# Changing a nanobody against an HTH lysR-type domain-containing protein

Target, an HTH lysR-type domain-containing protein: MSDKRLLVFYTVAKVLSFTKAAKKLHMTQPAVTFQVRQLEEKFDLKLFDRKQNRIYLTEAGQKAFYYADKIFNLNNEMQHELKILSDEQNTSINLGGSTTVAQYLLPLLLKGFLKEYPF

Starting nanobody, numbered sequentially along the chain: QVQLQESGGGLVQAGGSLRLSCAASGRTSYIFYLGWFRQAPGKEREFVATIIRLLGPTYYTDSVKGRFTISRDNAKNTVYLQMNSLKPDDTAVYYCAATPIPDIDISLPEEYDYWGQGTQVTVSS

Folding the sequences together gives this model.
């Protein structure tokens, strides 16, 4: 499943509006509608219902939203953890991370560590 | 449109237990969160517990964790609040609340579209 198609669905579900989702995604409303329809066709399920000028998640849509939220949160967590590793490799000792670690713990560790490490 | 009806309130001694029910009717298949708030005299309505109706994950305010359990019977479109180890501070009107909107602050009453009439819970010392 493409990242874009799931992201478009997820954004529509968060705001329950195709128009607001289009603005957030910097897409046209027809493009947003097309991506949602492609996802619905893939699963042969409606993910949204329209009632009285309002949209709702169907039960399939509620399940899809729940798992999409987990997928994107997990992806964000992975990117955050990899960014920390990248920052550690690109700087000798980076003290700009956690305020608690930087302020209270790193000075103590660096004192012993710098005796053996030149950087 | 969704209608919510609470039942099961009453008077109970401190340390006792009580089970509240909330029966939902109408367009219940659209409900995402279904749960409970409470309001003590002179205080603001506060979040107690909610469940993602279809999928089952539950959420609680800190003061009730370990004592209260929210559960569901989707065949009856009903959620339950099992309240154990009740304290006088739990005395309040308990309201059932529901919303179709998944991305909300679950603790804020204004995020919920549908409300029941409330049921009184009184915990005597």
């Amino acid at each position: 499943m493409s990242d874009k198609r799931l992201l478009v669905f997820y954004t529509v579900a968060k705001v329950l509006s195709f128009t607001k989702a289009a603005k957030k995604l910097h897409m046209t409303q027809p493009a947003v509608t097309f991506q949602v329809r492609q996802l619905e066709e893939k699963f042969d399920l409606k993910l949204f219902d329209r009632k009285q000028n309002r949209i709702y998640l169907t039960e399939a849509g509620q399940k899809a939203f729940y798992y999409a939220d987990k997928i994107f949160n997990l992806n964000n967590e992975m990117q955050h953890e990899l960014k920390i590793l990248s920052d550690e490799q690109n700087t000798s000792i980076n003290l700009g991370g956690s305020t608690t670690v930087a302020q209270y713990l790193l000075p103590l560790l660096l004192k012993g560590f710098l005796k053996e490490y030149p950087f | 449109q969704v209608q919510l009806q609470e039942s099961g309130g009453g008077l109970v001694q401190a340390g006792g237990s009580l089970r509240l029910s909330c029966a939902a009717s109408g367009r219940t298949s659209y409900i995402f969160y279904l749960g409970w708030f409470r309001q003590a005299p002179g205080k603001e309505r506060e979040f107690v517990a909610t469940i993602i109706r279809l999928l089952g994950p539950t959420y609680y305010t800190d003061s009730v964790k370990g004592r209260f359990t929210i559960s569901r019977d989707n065949a009856k479109n009903t959620v339950y609040l099992q309240m154990n180890s009740l304290k006088p501070d739990d005395t309040a009107v308990y309201y059932c609340a529901a919303t179709p909107i998944p991305d909300i602050d679950i603790s804020l009453p204004e995020e919920y579209d549908y409300w029941g009439q409330g049921t009184q819970v009184t915990v005597s010392s």

All structures and binding outcomes here are computed predictions, and none has been measured.

## 1. P57D

Q: P57, in the binder's CDR2 loop, rests against Y66 on a target helix. What does P57D do?

A: The predicted effect is positive, and this candidate becomes the working design. D57 keeps the contact with target Y66 and adds a hydrogen bond to it. A carboxylate can accept a bond from the tyrosine hydroxyl, which the proline ring cannot, and this probably accounts for the gain.

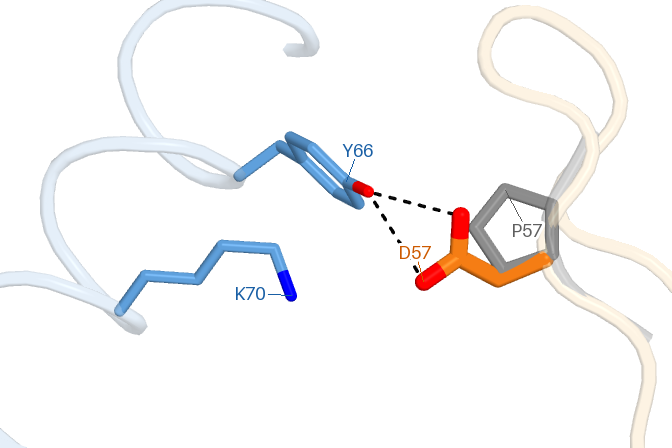
P57D is shown with target Y66 and K70, with the old side chain in gray, the new one in orange and target residues in blue. Each close-up shows one of several predicted models, with close polar atoms joined by dashes; the discussion ignores those that don't recur across predictions.

## 2. D57I

Q: Binder D57 now touches target Y66 and hydrogen-bonds to it. How does D57I, with its branched hydrocarbon side chain, compare?

A: Predicted binding is much weaker, so D57 stays. I57 still lies against target Y66, but the hydrogen bond is gone. This suggests that a polar partner for the tyrosine matters more here than nonpolar contact alone.

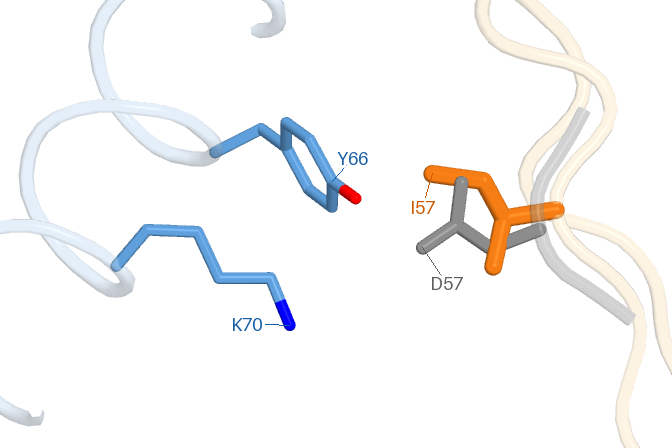
D57I is shown beside target Y66 and K70.

## 3. L54Y

Q: L54, also in the binder's CDR2, sits against the target's helical residues E59 and K63. What follows from L54Y?

A: The change is computed to be highly unfavorable, and L54 is kept. The candidate cannot be placed reliably on the target, so its contacts are unknown. One possibility is that a rigid aromatic ring does not fit where leucine meets the helix.

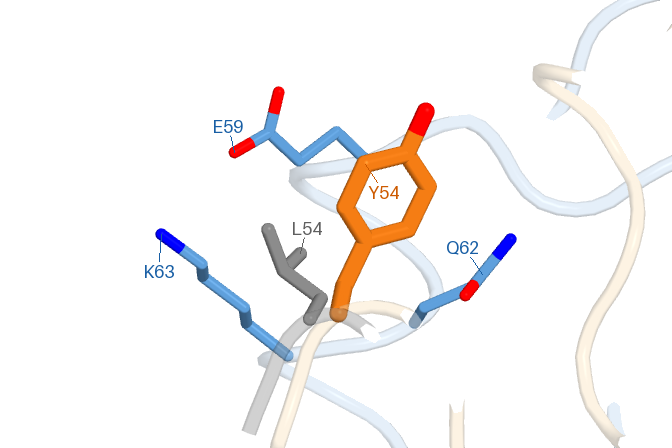
L54Y is shown with target E59, Q62 and K63.

## 4. L54F

Q: Phenylalanine has tyrosine's ring without the hydroxyl. How does L54F fare where the binder's leucine touches target E59 and K63?

A: It is predicted to impair binding severely and is dropped. Again, no trustworthy bound arrangement emerges. Since both aromatic residues fare badly, the ring's size or shape is a likelier cause than the hydroxyl.

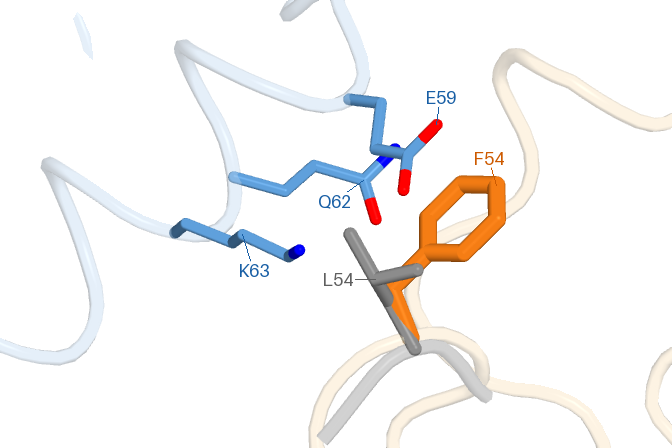
L54F is shown with target E59, Q62 and K63.

## 5. P100L

Q: In the binder's CDR3, P100 leans on Y56 of a target strand. What is the effect of P100L?

A: Predicted binding is about the same, and the working design retains P100. L100 also contacts target Y56, while elsewhere binder D113 loses its salt bridge to target R54. Either nonpolar side chain seems adequate beside the tyrosine, and the lost bridge brings no evident net cost.

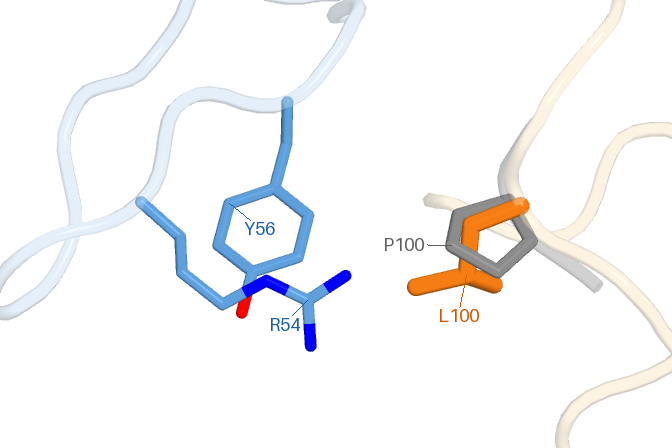
P100L is shown near target R54 and Y56.

## 6. Y114M

Q: Binder Y114, in CDR3, only grazes target Y56. What happens with Y114M?

A: The predicted effect is neutral, so Y114 stays. M114 makes no consistent contact with the target. The tyrosine's glancing touch probably contributes little, leaving little to lose.

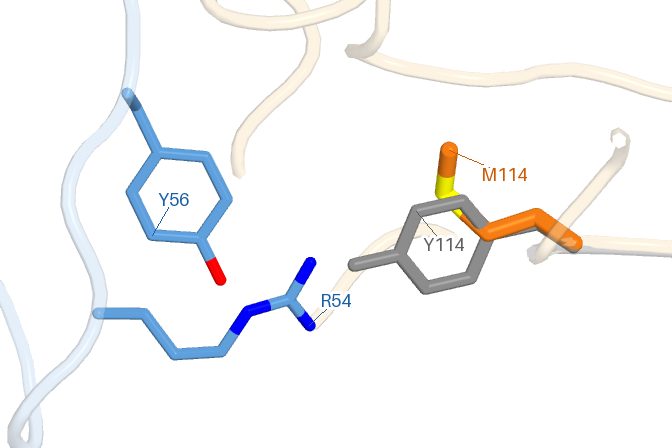
Y114M is shown with target R54 and Y56.

## 7. I101W

Q: I101, in the binder's CDR3, meets L16 in a target loop. How does the much larger side chain of I101W behave?

A: Computed binding is essentially unchanged, and I101 remains. W101 touches target V15 and R54 as well as L16, and binder P102 also gains contact with L16. These additions bring no predicted benefit, and the contacts alone do not explain why.

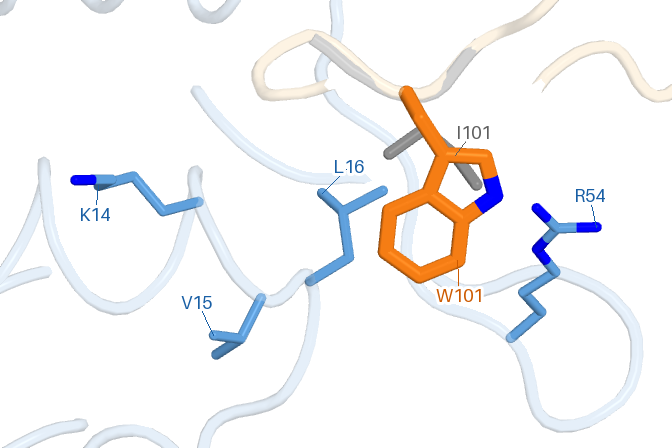
I101W is shown among target K14, V15, L16 and R54.

## 8. F32S

Q: The ring of F32, in the binder's CDR1, lies against Q62 and F65 on a target helix. What does F32S do?

A: The predicted effect is strongly negative, and F32 is retained. The modeled complex is too uncertain to assign contacts to S32. A small, polar serine presumably cannot replace the broad nonpolar surface that phenylalanine offers to target F65.

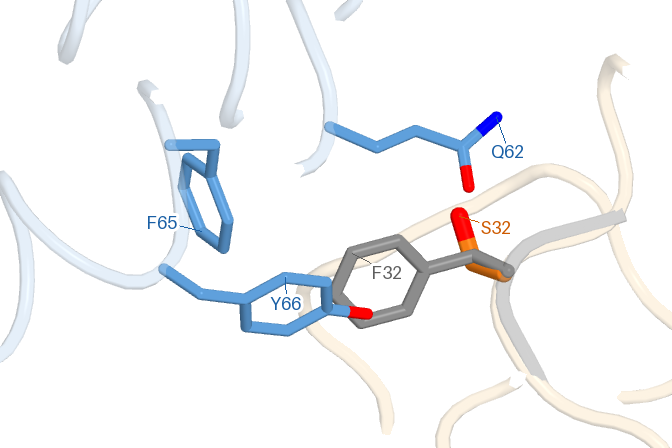
F32S is shown with target Q62, F65 and Y66.

## 9. L55M

Q: Binder L55, in CDR2, contacts target K63 and Y66. What comes of L55M?

A: The change is predicted to improve binding and joins P57D in the working design. M55 keeps the leucine's partners and also reaches target Y67. Methionine is longer, unbranched and flexible, which likely lets it settle farther along the helix surface, and its sulfur is generally well suited to aromatic neighbors.

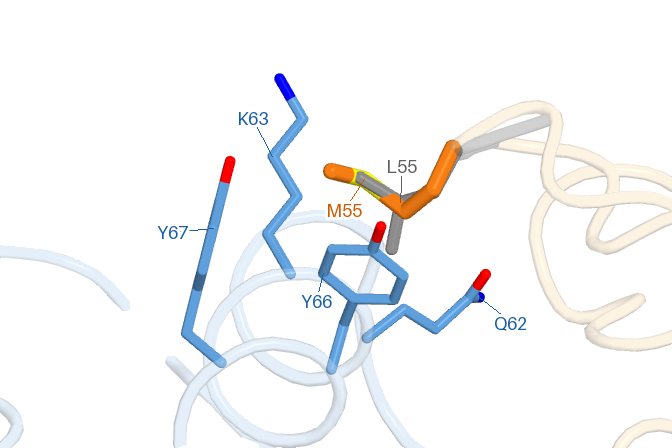
L55M is shown with target Q62, K63, Y66 and Y67.

## 10. R53M

Q: R53, in the binder's CDR2, forms a salt bridge with target E59. How does R53M, long but uncharged, compare?

A: Predicted binding is weaker, so R53 stays. M53 has no lasting contact with the target, and binder S29 also stops touching target E59. The charge pair probably helps directly and may also hold neighboring binder residues against the helix.

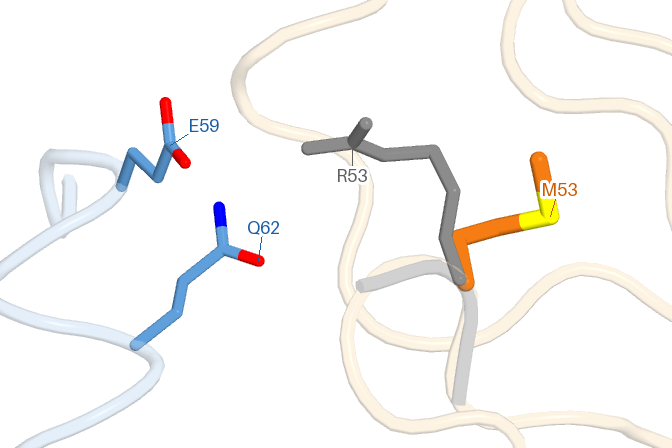
R53M is shown near target E59 and Q62.

## 11. I101T

Q: Binder I101 rests on target L16. What is the result of I101T, which keeps a branched shape but is smaller and more polar?

A: There is no appreciable shift in predicted binding, and the change is not adopted. T101 still touches target L16. With isoleucine, tryptophan and threonine performing alike, this position appears tolerant of both size and polarity.

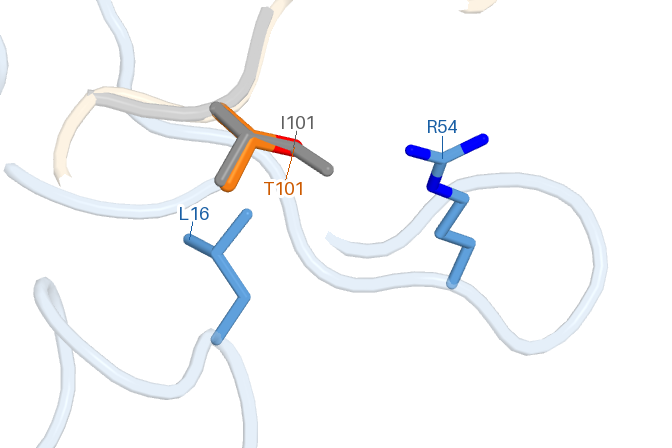
I101T is shown beside target L16 and R54.

## 12. M55Y

Q: Binder M55 lies across target K63, Y66 and Y67. What happens when M55Y places an aromatic ring there?

A: This candidate is computed to be unfavorable, and the working design keeps M55. Y55 touches the same target residues, but target E59 loses both its salt bridge with binder R53 and its contact with binder S29. The stiffer, bulkier ring may be accommodated only by shifting the binder nearby.

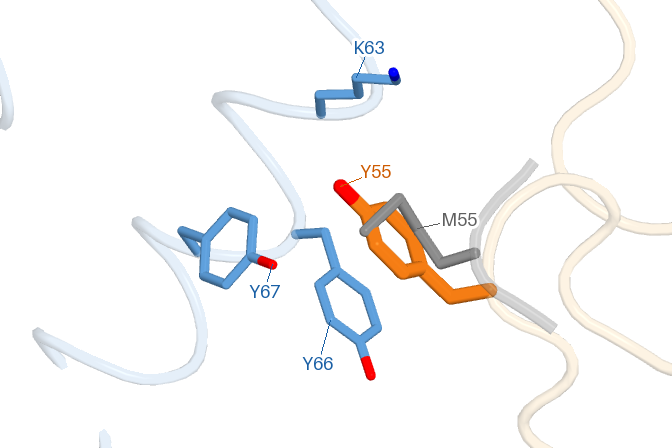
M55Y is shown with target K63, Y66 and Y67.

## 13. L54F

Q: With M55 as its neighbor, binder L54 touches target E59, Q62 and K63. What does L54F do in this setting?

A: Predicted binding is far weaker, so L54 remains. F54 contacts target E59 and Q62 but not K63. Binder S29 loses its contact with target E59, and the salt bridges from binder R53 to target E59 and from binder D113 to target R54 disappear. Such scattered losses suggest that the ring pushes the binder out of position, which would also fit the earlier aromatic changes here.

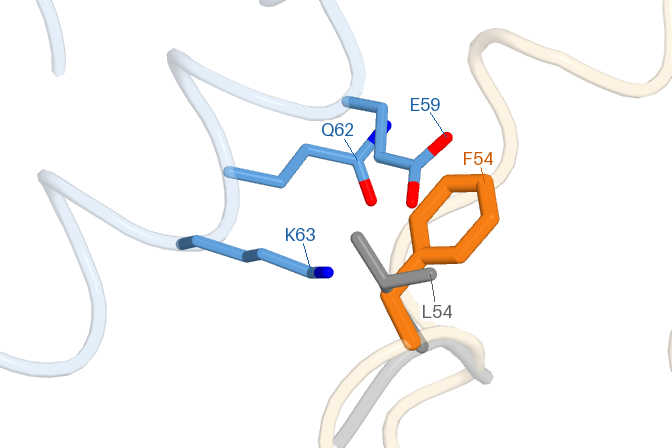
L54F, made in the design carrying M55, is shown with target E59, Q62 and K63.

## 14. Y30N

Q: Y30, in the binder's CDR1, lies against the target's strand residues D49, K51 and Y56 and hydrogen-bonds to D49. How does Y30N fare?

A: The predicted effect is negative, and Y30 is kept. N30 retains only the contact with target Y56, while binder R27 comes close to target K51, another positive charge. Asparagine seems too short to cover this surface or reach D49, and charge repulsion may add to the cost.

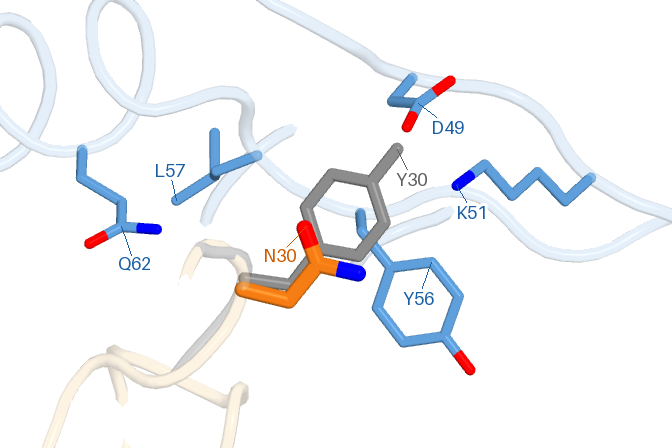
Y30N is shown with target D49, K51, Y56, L57 and Q62.

## 15. P102R

Q: P102, in the binder's CDR3, sits against target L57 and F65. What follows from P102R?

A: The change is predicted to impair binding greatly, so P102 stays. R102 touches target F65 but not L57. Binder I101 parts from target L16, and binder D113 loses its salt bridge to target R54. A new hydrogen bond from binder R27 to target Q52 does not compensate. A long, charged side chain probably suits this nonpolar patch poorly, and removing proline may also loosen the loop.

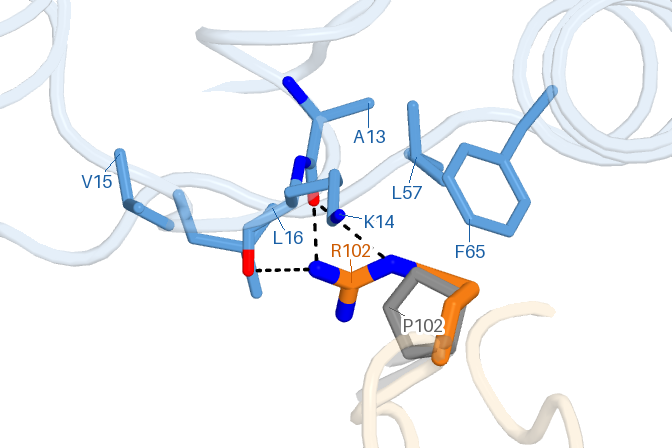
P102R is shown with target A13, K14, V15, L16, L57 and F65.

## The resulting design

The best design overall is candidate 9, carrying P57D+L55M. Its predicted binding is stronger than that of the starting nanobody, and its interface is modeled with confidence.

Final sequence: QVQLQESGGGLVQAGGSLRLSCAASGRTSYIFYLGWFRQAPGKEREFVATIIRLMGDTYYTDSVKGRFTISRDNAKNTVYLQMNSLKPDDTAVYYCAATPIPDIDISLPEEYDYWGQGTQVTVSS

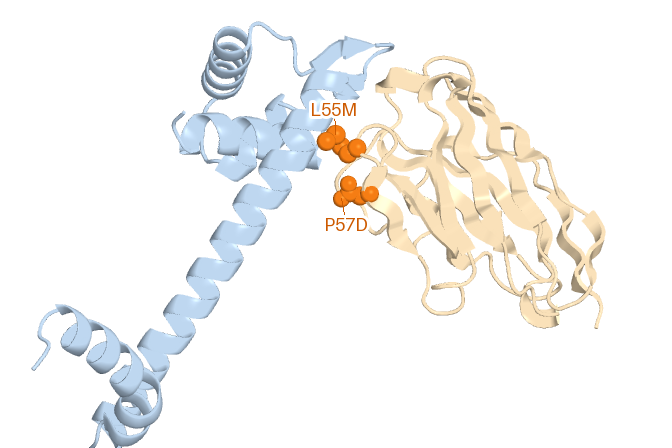
The whole final complex is shown with the target in pale blue, the binder in pale orange and the side chains changed by P57D+L55M as orange spheres.

## What this target wants from a binder

The predictions favor a close fit to the target helix running through E59 to Y67, supplied largely by the binder's CDR2. They favor a positive R53 opposite target E59, an aliphatic L54 against the helix, a flexible M55 that reaches target Y67, and a hydrogen-bond acceptor, D57, for target Y66.

In CDR1 they favor aromatic side chains, with binder F32 against target Q62 and F65, and binder Y30 covering the strand surface and bonding to target D49. In CDR3 they favor the compact, nonpolar P102 against target L57 and F65. Binder positions 100, 101 and 114 tolerate the changes tried but gain nothing from them.

The predictions argue against aromatic rings at binder positions 54 and 55, small polar residues at 30 and 32, nonpolar replacements at 53 and 57, and arginine at 102. A larger side chain or a wider set of contacts does not by itself improve predicted binding. The favored changes add a well-matched interaction while preserving those around it.